# Exploring a nanobody interface with peptidyl-tRNA hydrolase

The target is peptidyl-tRNA hydrolase: MKQVICMRHDLKMRRGKQIAQGAHASMAFLSDRLREKGAISLDDFSEVERTWLSAAFAKVCCRIDSEDELMEIHDKAVAAGLEVHLITDSGRTEFHGQPTRTCLAIGPDLAEKIDEITGHLQLL

The starting binder is a nanobody: QVQLVESGGGVVQPGRSLRLSCAASGFTFSDYWMGWYRQAPGKQRELVAYIMPDDGYTRYADSVKGRFTISRDNSKNTMYLQMNSLKPEDTAVYYCARFSSSSSVVAYWGQGTQVTVSS

Computed backbone of the complex, before any changes:
Amino acid sequence: MKQVICMRHDLKMRRGKQIAQGAHASMAFLSDRLREKGAISLDDFSEVERTWLSAAFAKVCCRIDSEDELMEIHDKAVAAGLEVHLITDSGRTEFHGQPTRTCLAIGPDLAEKIDEITGHLQLL
Amino acid sequence: QVQLVESGGGVVQPGRSLRLSCAASGFTFSDYWMGWYRQAPGKQRELVAYIMPDDGYTRYADSVKGRFTISRDNSKNTMYLQMNSLKPEDTAVYYCARFSSSSSVVAYWGQGTQVTVSS
């Protein structure tokens, strides 16, 4: 099992900003379920998700070099039925005030399923 | 209570058009991704198109690209699927879907509307 974070390298974000965006993406499947249901328990997770949460908690970061490339990965993951969380920065402190798609997270899920989508990407 | 009610399905000849509607209630419609899925007999339910709330970003399955158009009217809490140049392979039950707020996970499904394309 793993979670994959695809990060836009082309935006030239400072390291701290990249870490914050990646953290947002990684947490989103938990925070989204909490917001949607008002509470979460182990029953709200699949067997694969529970195993990932209780084991090595593996995360892999991949490099993305354009918005188009990010959205291609996003759309493929959606079509494959994988859980995907797309992060849009508001642009209030960067990007000239423009909302900007910065990264996404896929999973957690079986590594072979995610690899069909992201296995060709360079590590960040 | 979240409700999604599809309408506009029917039987049409190949090459014709249909417009599906999904009337939504029980949530703040403008905050959520919405989508259309379809399920043909003996096949798995598949994504047809989706539309994001923030900038109106739309995406389509390759099989419908250029023929189908998803849209939304936030003032009417309604999503649409305009289906042009229909083919027999478009025959399916079409489902309205509300995603969770920031993800590809479908949180709620409609009951479905049948679309049949045959000569």

The site combines target helices carrying D32, R35, E36, M71, H74, D75 and V78 with strand residues V84, H85, L86 and R101. The nanobody's CDR2 loop sits around M71 and D75, while CDR3 reaches from D32 to V84. Numbering is sequential along each chain, with no antibody scheme.

Every structure and binding outcome here is computed rather than measured. Each candidate is compared with the parent sequence, the best design so far.

## M52F

With M52F, the predicted interaction is essentially undisturbed. In CDR2, M52 rests on target L86, and phenylalanine also reaches M71 and R101. Binder Y50, S101 and S104 lose hydrogen bonds, however, which may cancel the gain. The parent sequence stays.

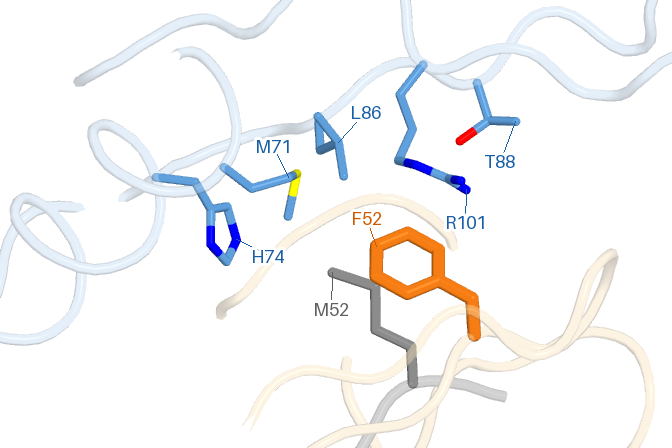
M52F near target M71, L86 and R101, with the old side chain gray, the new one orange and target residues blue. Each close-up shows one of several predicted models, with close polar atoms joined by dashes; the text goes by what most predictions agree on, which may be fewer bonds.

## R98Y

Upon R98Y, the complex is predicted to form less readily. The CDR3 arginine makes a salt bridge with target E36, whereas the tyrosine variant cannot be placed reliably. Losing the positive charge is a plausible cause.

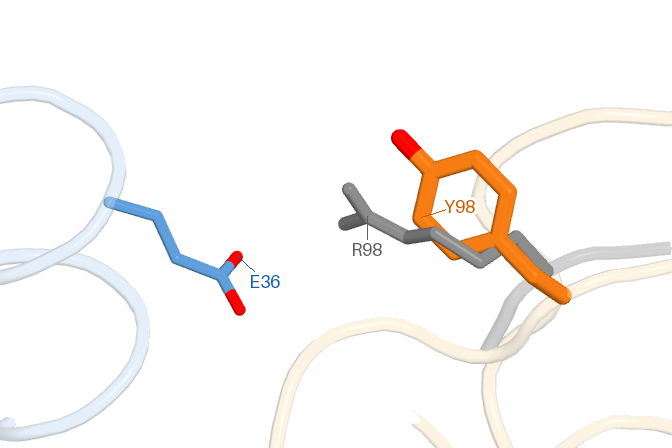
R98Y beside target E36.

## S101T

S101T is expected to leave the nanobody binding about as tightly. In CDR3, S101 hydrogen-bonds to target R35 and, through its backbone, to D32. Threonine only grazes them, suggesting that these bonds are dispensable.

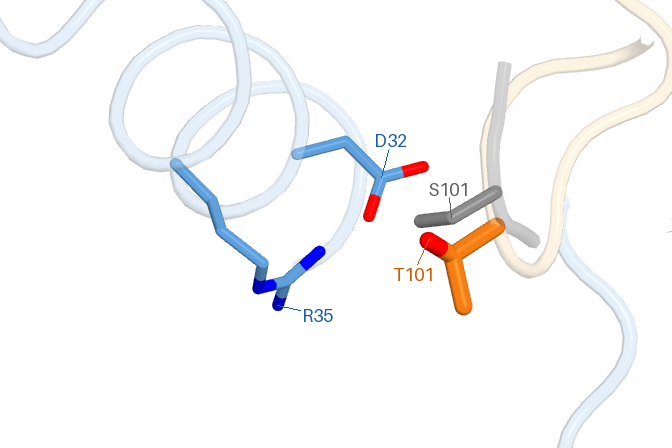
S101T with target D32 and R35.

## V105Y

In predicted binding, the V105Y variant is about unchanged. Either side chain at this CDR3 position lies against target E83, so the larger ring finds no new partner.

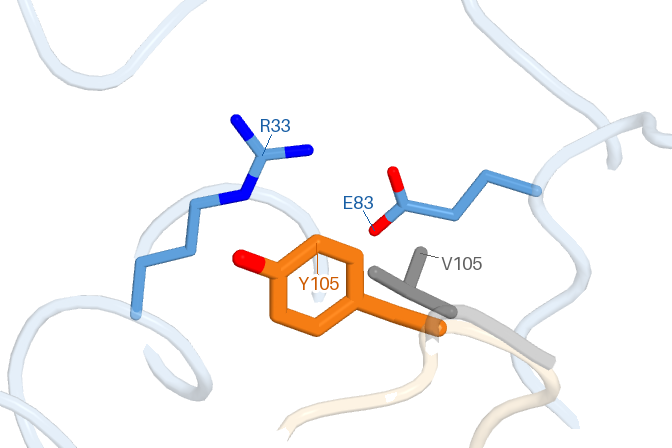
V105Y near target R33 and E83.

## S103G

In the S103G variant, modelled recognition of the target is far better than in the parent sequence. Serine leans on target H85, while glycine makes no lasting contact. Elsewhere, binder M52, D54 and R59 gain contacts with target R101, P99 and M71, respectively, although binder S104 lets go of V78 and L82.

Glycine allows backbone shapes that other residues resist, so it may let CDR3 relax and the nanobody settle differently. S103G is carried forward.

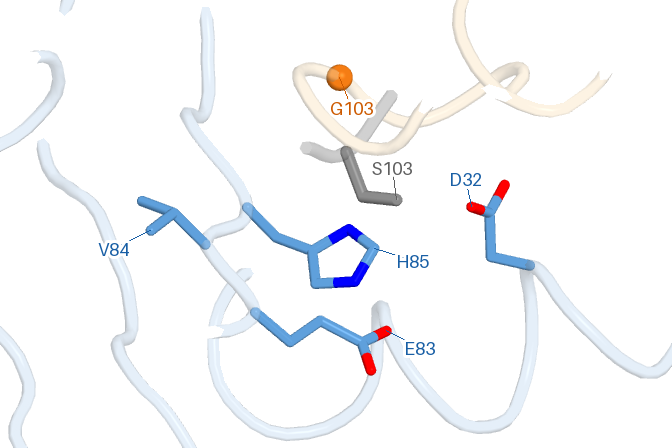
S103G among target D32, E83, V84 and H85.

## S104N

S104N within CDR3 is predicted to disfavor binding. In this parent sequence, serine hydrogen-bonds to target H74 and the V84 backbone. Asparagine keeps the V84 bond but trades H74 for H85. Binder R98 also loses its salt bridge, and Y50 and S100 lose hydrogen bonds, hinting that the extra bulk shifts the interface.

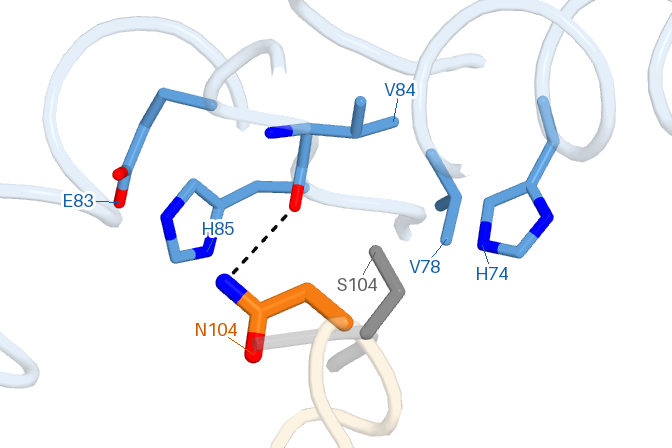
S104N with target H74, V84 and H85.

## R59I

Due to R59I, the computed interaction is severely undermined. R59 in CDR2 lies against target M71 and D75 and forms a salt bridge with the latter. The isoleucine variant has no dependable binding arrangement, perhaps because its short, branched side chain cannot reach or complement D75.

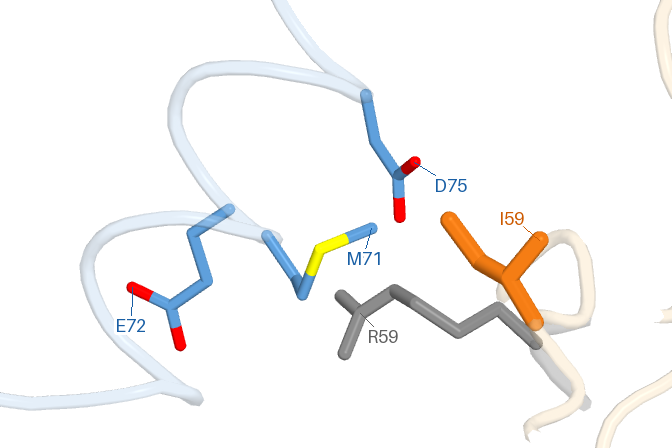
R59I laid onto the earlier design's pose, near target M71, E72 and D75.

## R98G

With R98G, the complex is expected to form less readily. Glycine gives up the salt bridge to target E36 and makes no stable contact in return. Binder Y50 also loses its hold on target H74, and S100 its bond to D32. Both a large and a tiny neutral replacement fare worse here, which points to the charge.

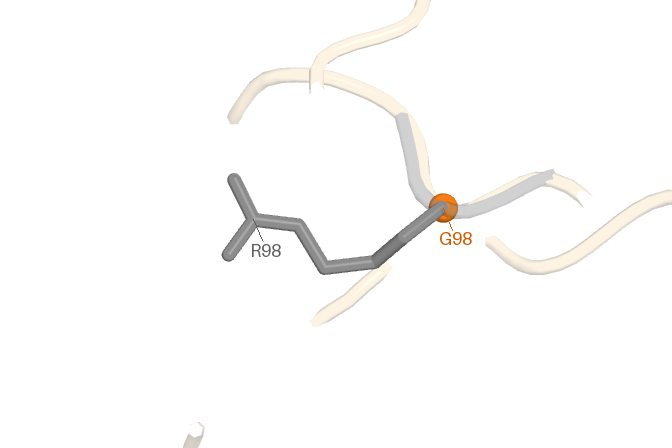
R98G, with the old binder laid onto the new pose and no target residue close enough to draw.

## R59Y

R59Y is predicted to leave the nanobody binding far more tightly. Tyrosine loses the salt bridge but still rests against target D75. Binder framework residue L47 now meets target V78 and A79, and Y50 also reaches V78, while contacts from W33, M52 and D54 drop away.

Charge is therefore apparently unnecessary at position 59. Unlike isoleucine, the ring may be long enough to cover D75 while bringing nearby nonpolar surfaces together. R59Y joins S103G in the parent sequence.

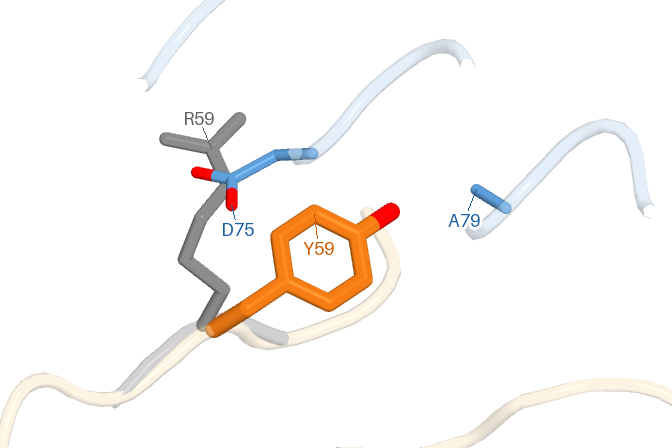
R59Y near target D75 and A79, with the old binder laid onto the new pose.

## S102T

Binding-wise, the S102T variant is computed to be about unchanged. Threonine retains serine's hydroxyl, and this CDR3 position keeps its side-chain and backbone hydrogen bonds to target D32 and H85. The added methyl seems merely tolerated, and serine stays.

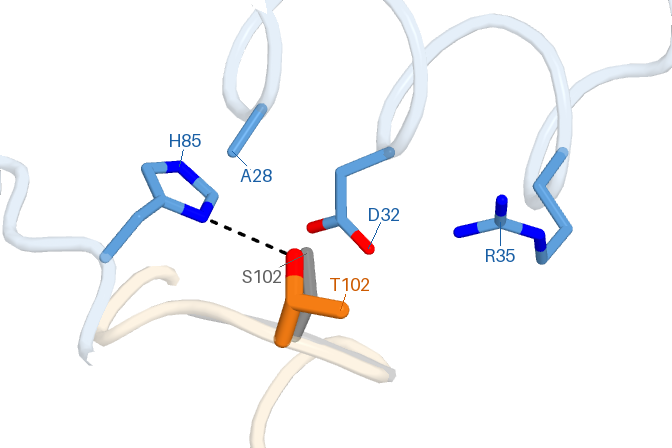
S102T among target A28, D32, R35 and H85.

## V105I

In the V105I variant, predicted recognition roughly equals that of the parent sequence. Isoleucine touches target E83 just as valine does. As with tyrosine, added size brings no evident benefit.

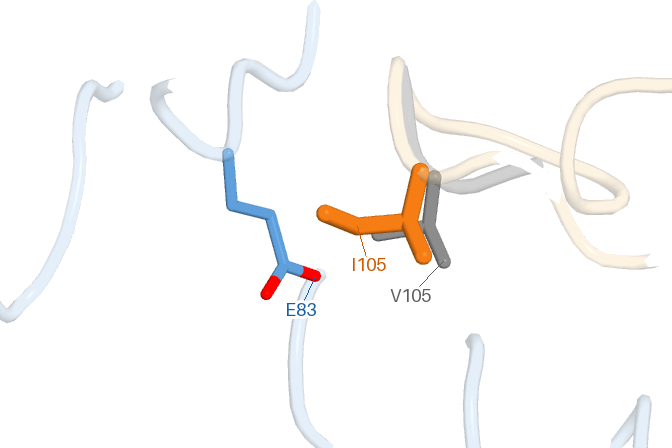
V105I beside target E83.

## S104R

S104R within CDR3 disfavors binding in the modelled complex. Serine now nestles against target V78 and V84 and hydrogen-bonds to the backbone of L82 and V84. Arginine lies along H74 and V78 and keeps the backbone-to-backbone bond with V84, but loses the side-chain bonds. Together with S104N, this suggests a niche sized for a small hydroxyl.

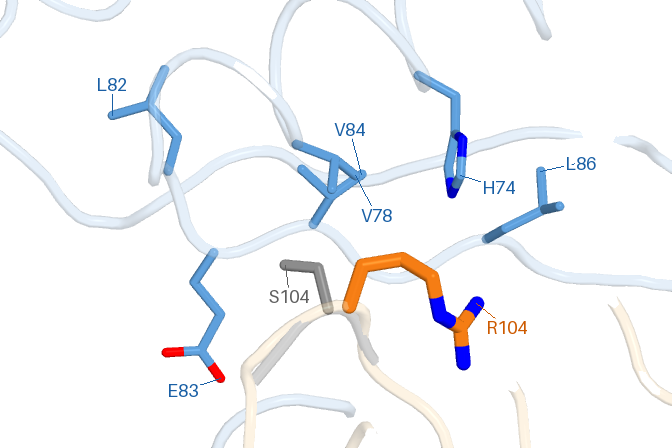
S104R with target H74, V78, L82 and V84.

## S101K

After S101K, the predicted interaction is largely undisturbed. Lysine loses serine's side-chain hydrogen bonds to target D32 and R35 and rests against R35 instead. Its backbone still bonds to D32 and E36, and the added charge offers no clear advantage.

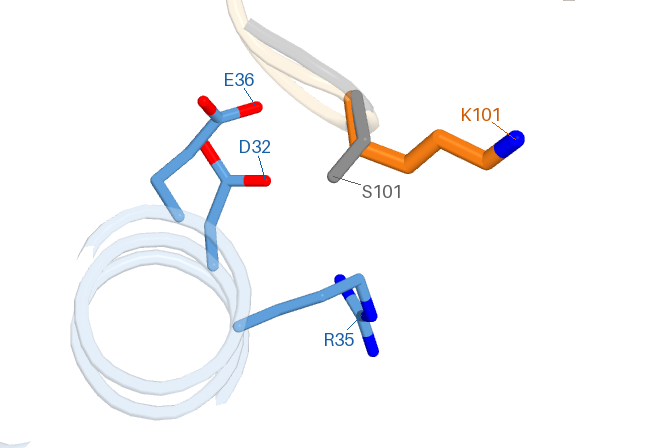
S101K near target D32, R35 and E36.

## Y57L

Upon Y57L, the complex is predicted to form far less readily. In CDR2, Y57 covers target M71 and D75 and hydrogen-bonds to D75. With leucine, no trustworthy placement emerges. The ring, the hydroxyl or both may matter, since this replacement removes them together.

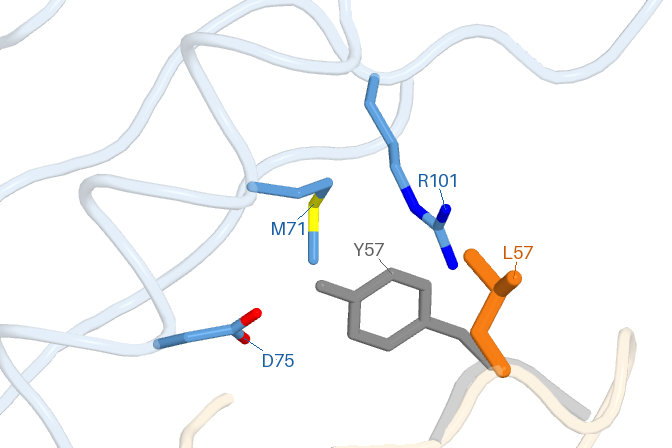
Y57L laid onto the earlier design's pose, near target M71, D75 and R101.

## S101N

S101N is expected to leave binding about as tight. Of serine's hydrogen bonds to target D32, R35 and E36, asparagine keeps only the backbone bond to D32. As with threonine and lysine, the side chain seems to matter little, and the parent sequence stands.

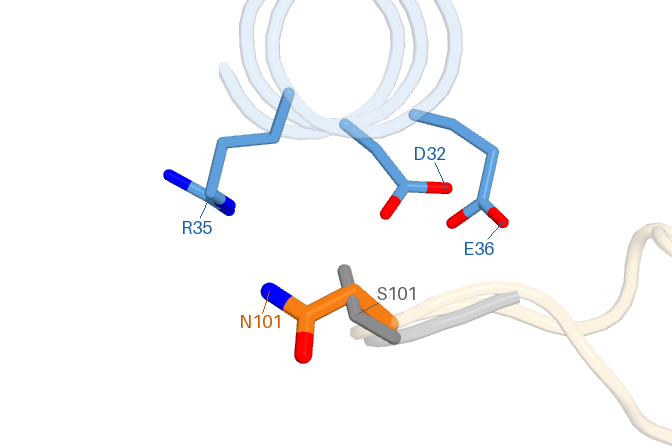
S101N with target D32, R35 and E36.

## M52F on the S103G+R59Y background

In predicted binding, this M52F variant is improved. Methionine here touches only target M71, while phenylalanine spans M71, H74, L86 and R101. The same replacement is neutral in the starting design, where hydrogen bonds are lost elsewhere. No such losses appear here, so the intervening replacements may have positioned CDR2 to accept the ring. M52F is kept.

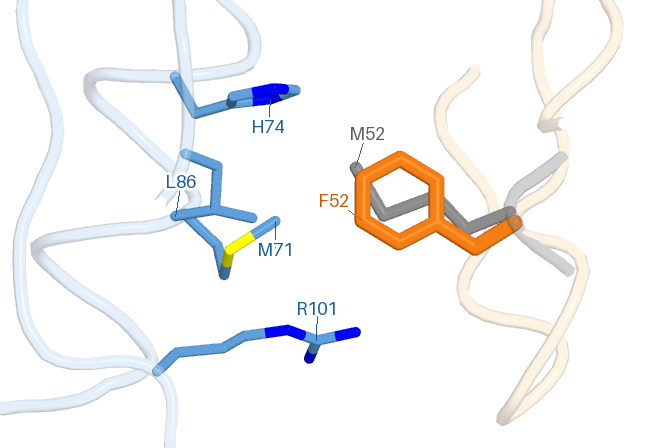
M52F among target M71, H74, L86 and R101.

## The resulting design

The best design is M52F+R59Y+S103G, with a confidently modelled interface and far better predicted binding than the start.

Its sequence is: QVQLVESGGGVVQPGRSLRLSCAASGFTFSDYWMGWYRQAPGKQRELVAYIFPDDGYTYYADSVKGRFTISRDNSKNTMYLQMNSLKPEDTAVYYCARFSSSGSVVAYWGQGTQVTVSS

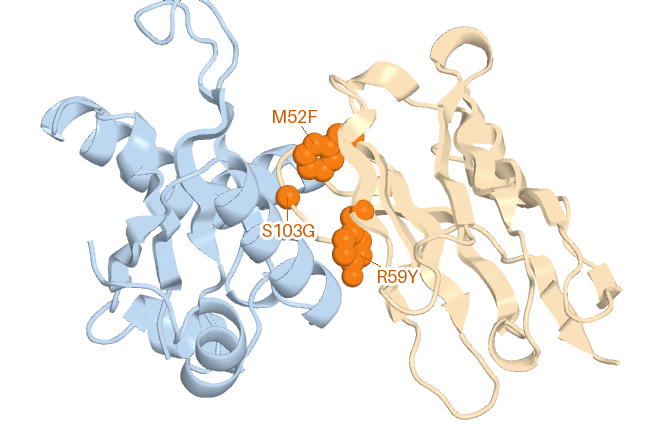
The whole final complex, with the target pale blue, the binder pale orange and side chains that differ from the start as orange spheres.

## What this target wants from a binder

Along the target helix from M71 to A79, the predictions favor aromatic side chains. Binder Y50 and Y57 combine packing with hydrogen bonds to D75, Y59 lies against it, and W33 meets H74. L47 covers V78 and A79, while F52 reaches across to L86 and R101, helping once G103 and Y59 are present.

In CDR3, they favor a positive residue at 98 opposite target E36, glycine at 103, and a small hydroxyl at 104 for the backbone of target L82 and V84. Binder S100 and S102 add hydrogen bonds to target D32. Positions 101 and 105 accept varied side chains without gain.

The predictions argue against neutral replacements at binder position 98, larger residues at 104, and branched aliphatic side chains such as leucine at 57 or isoleucine at 59.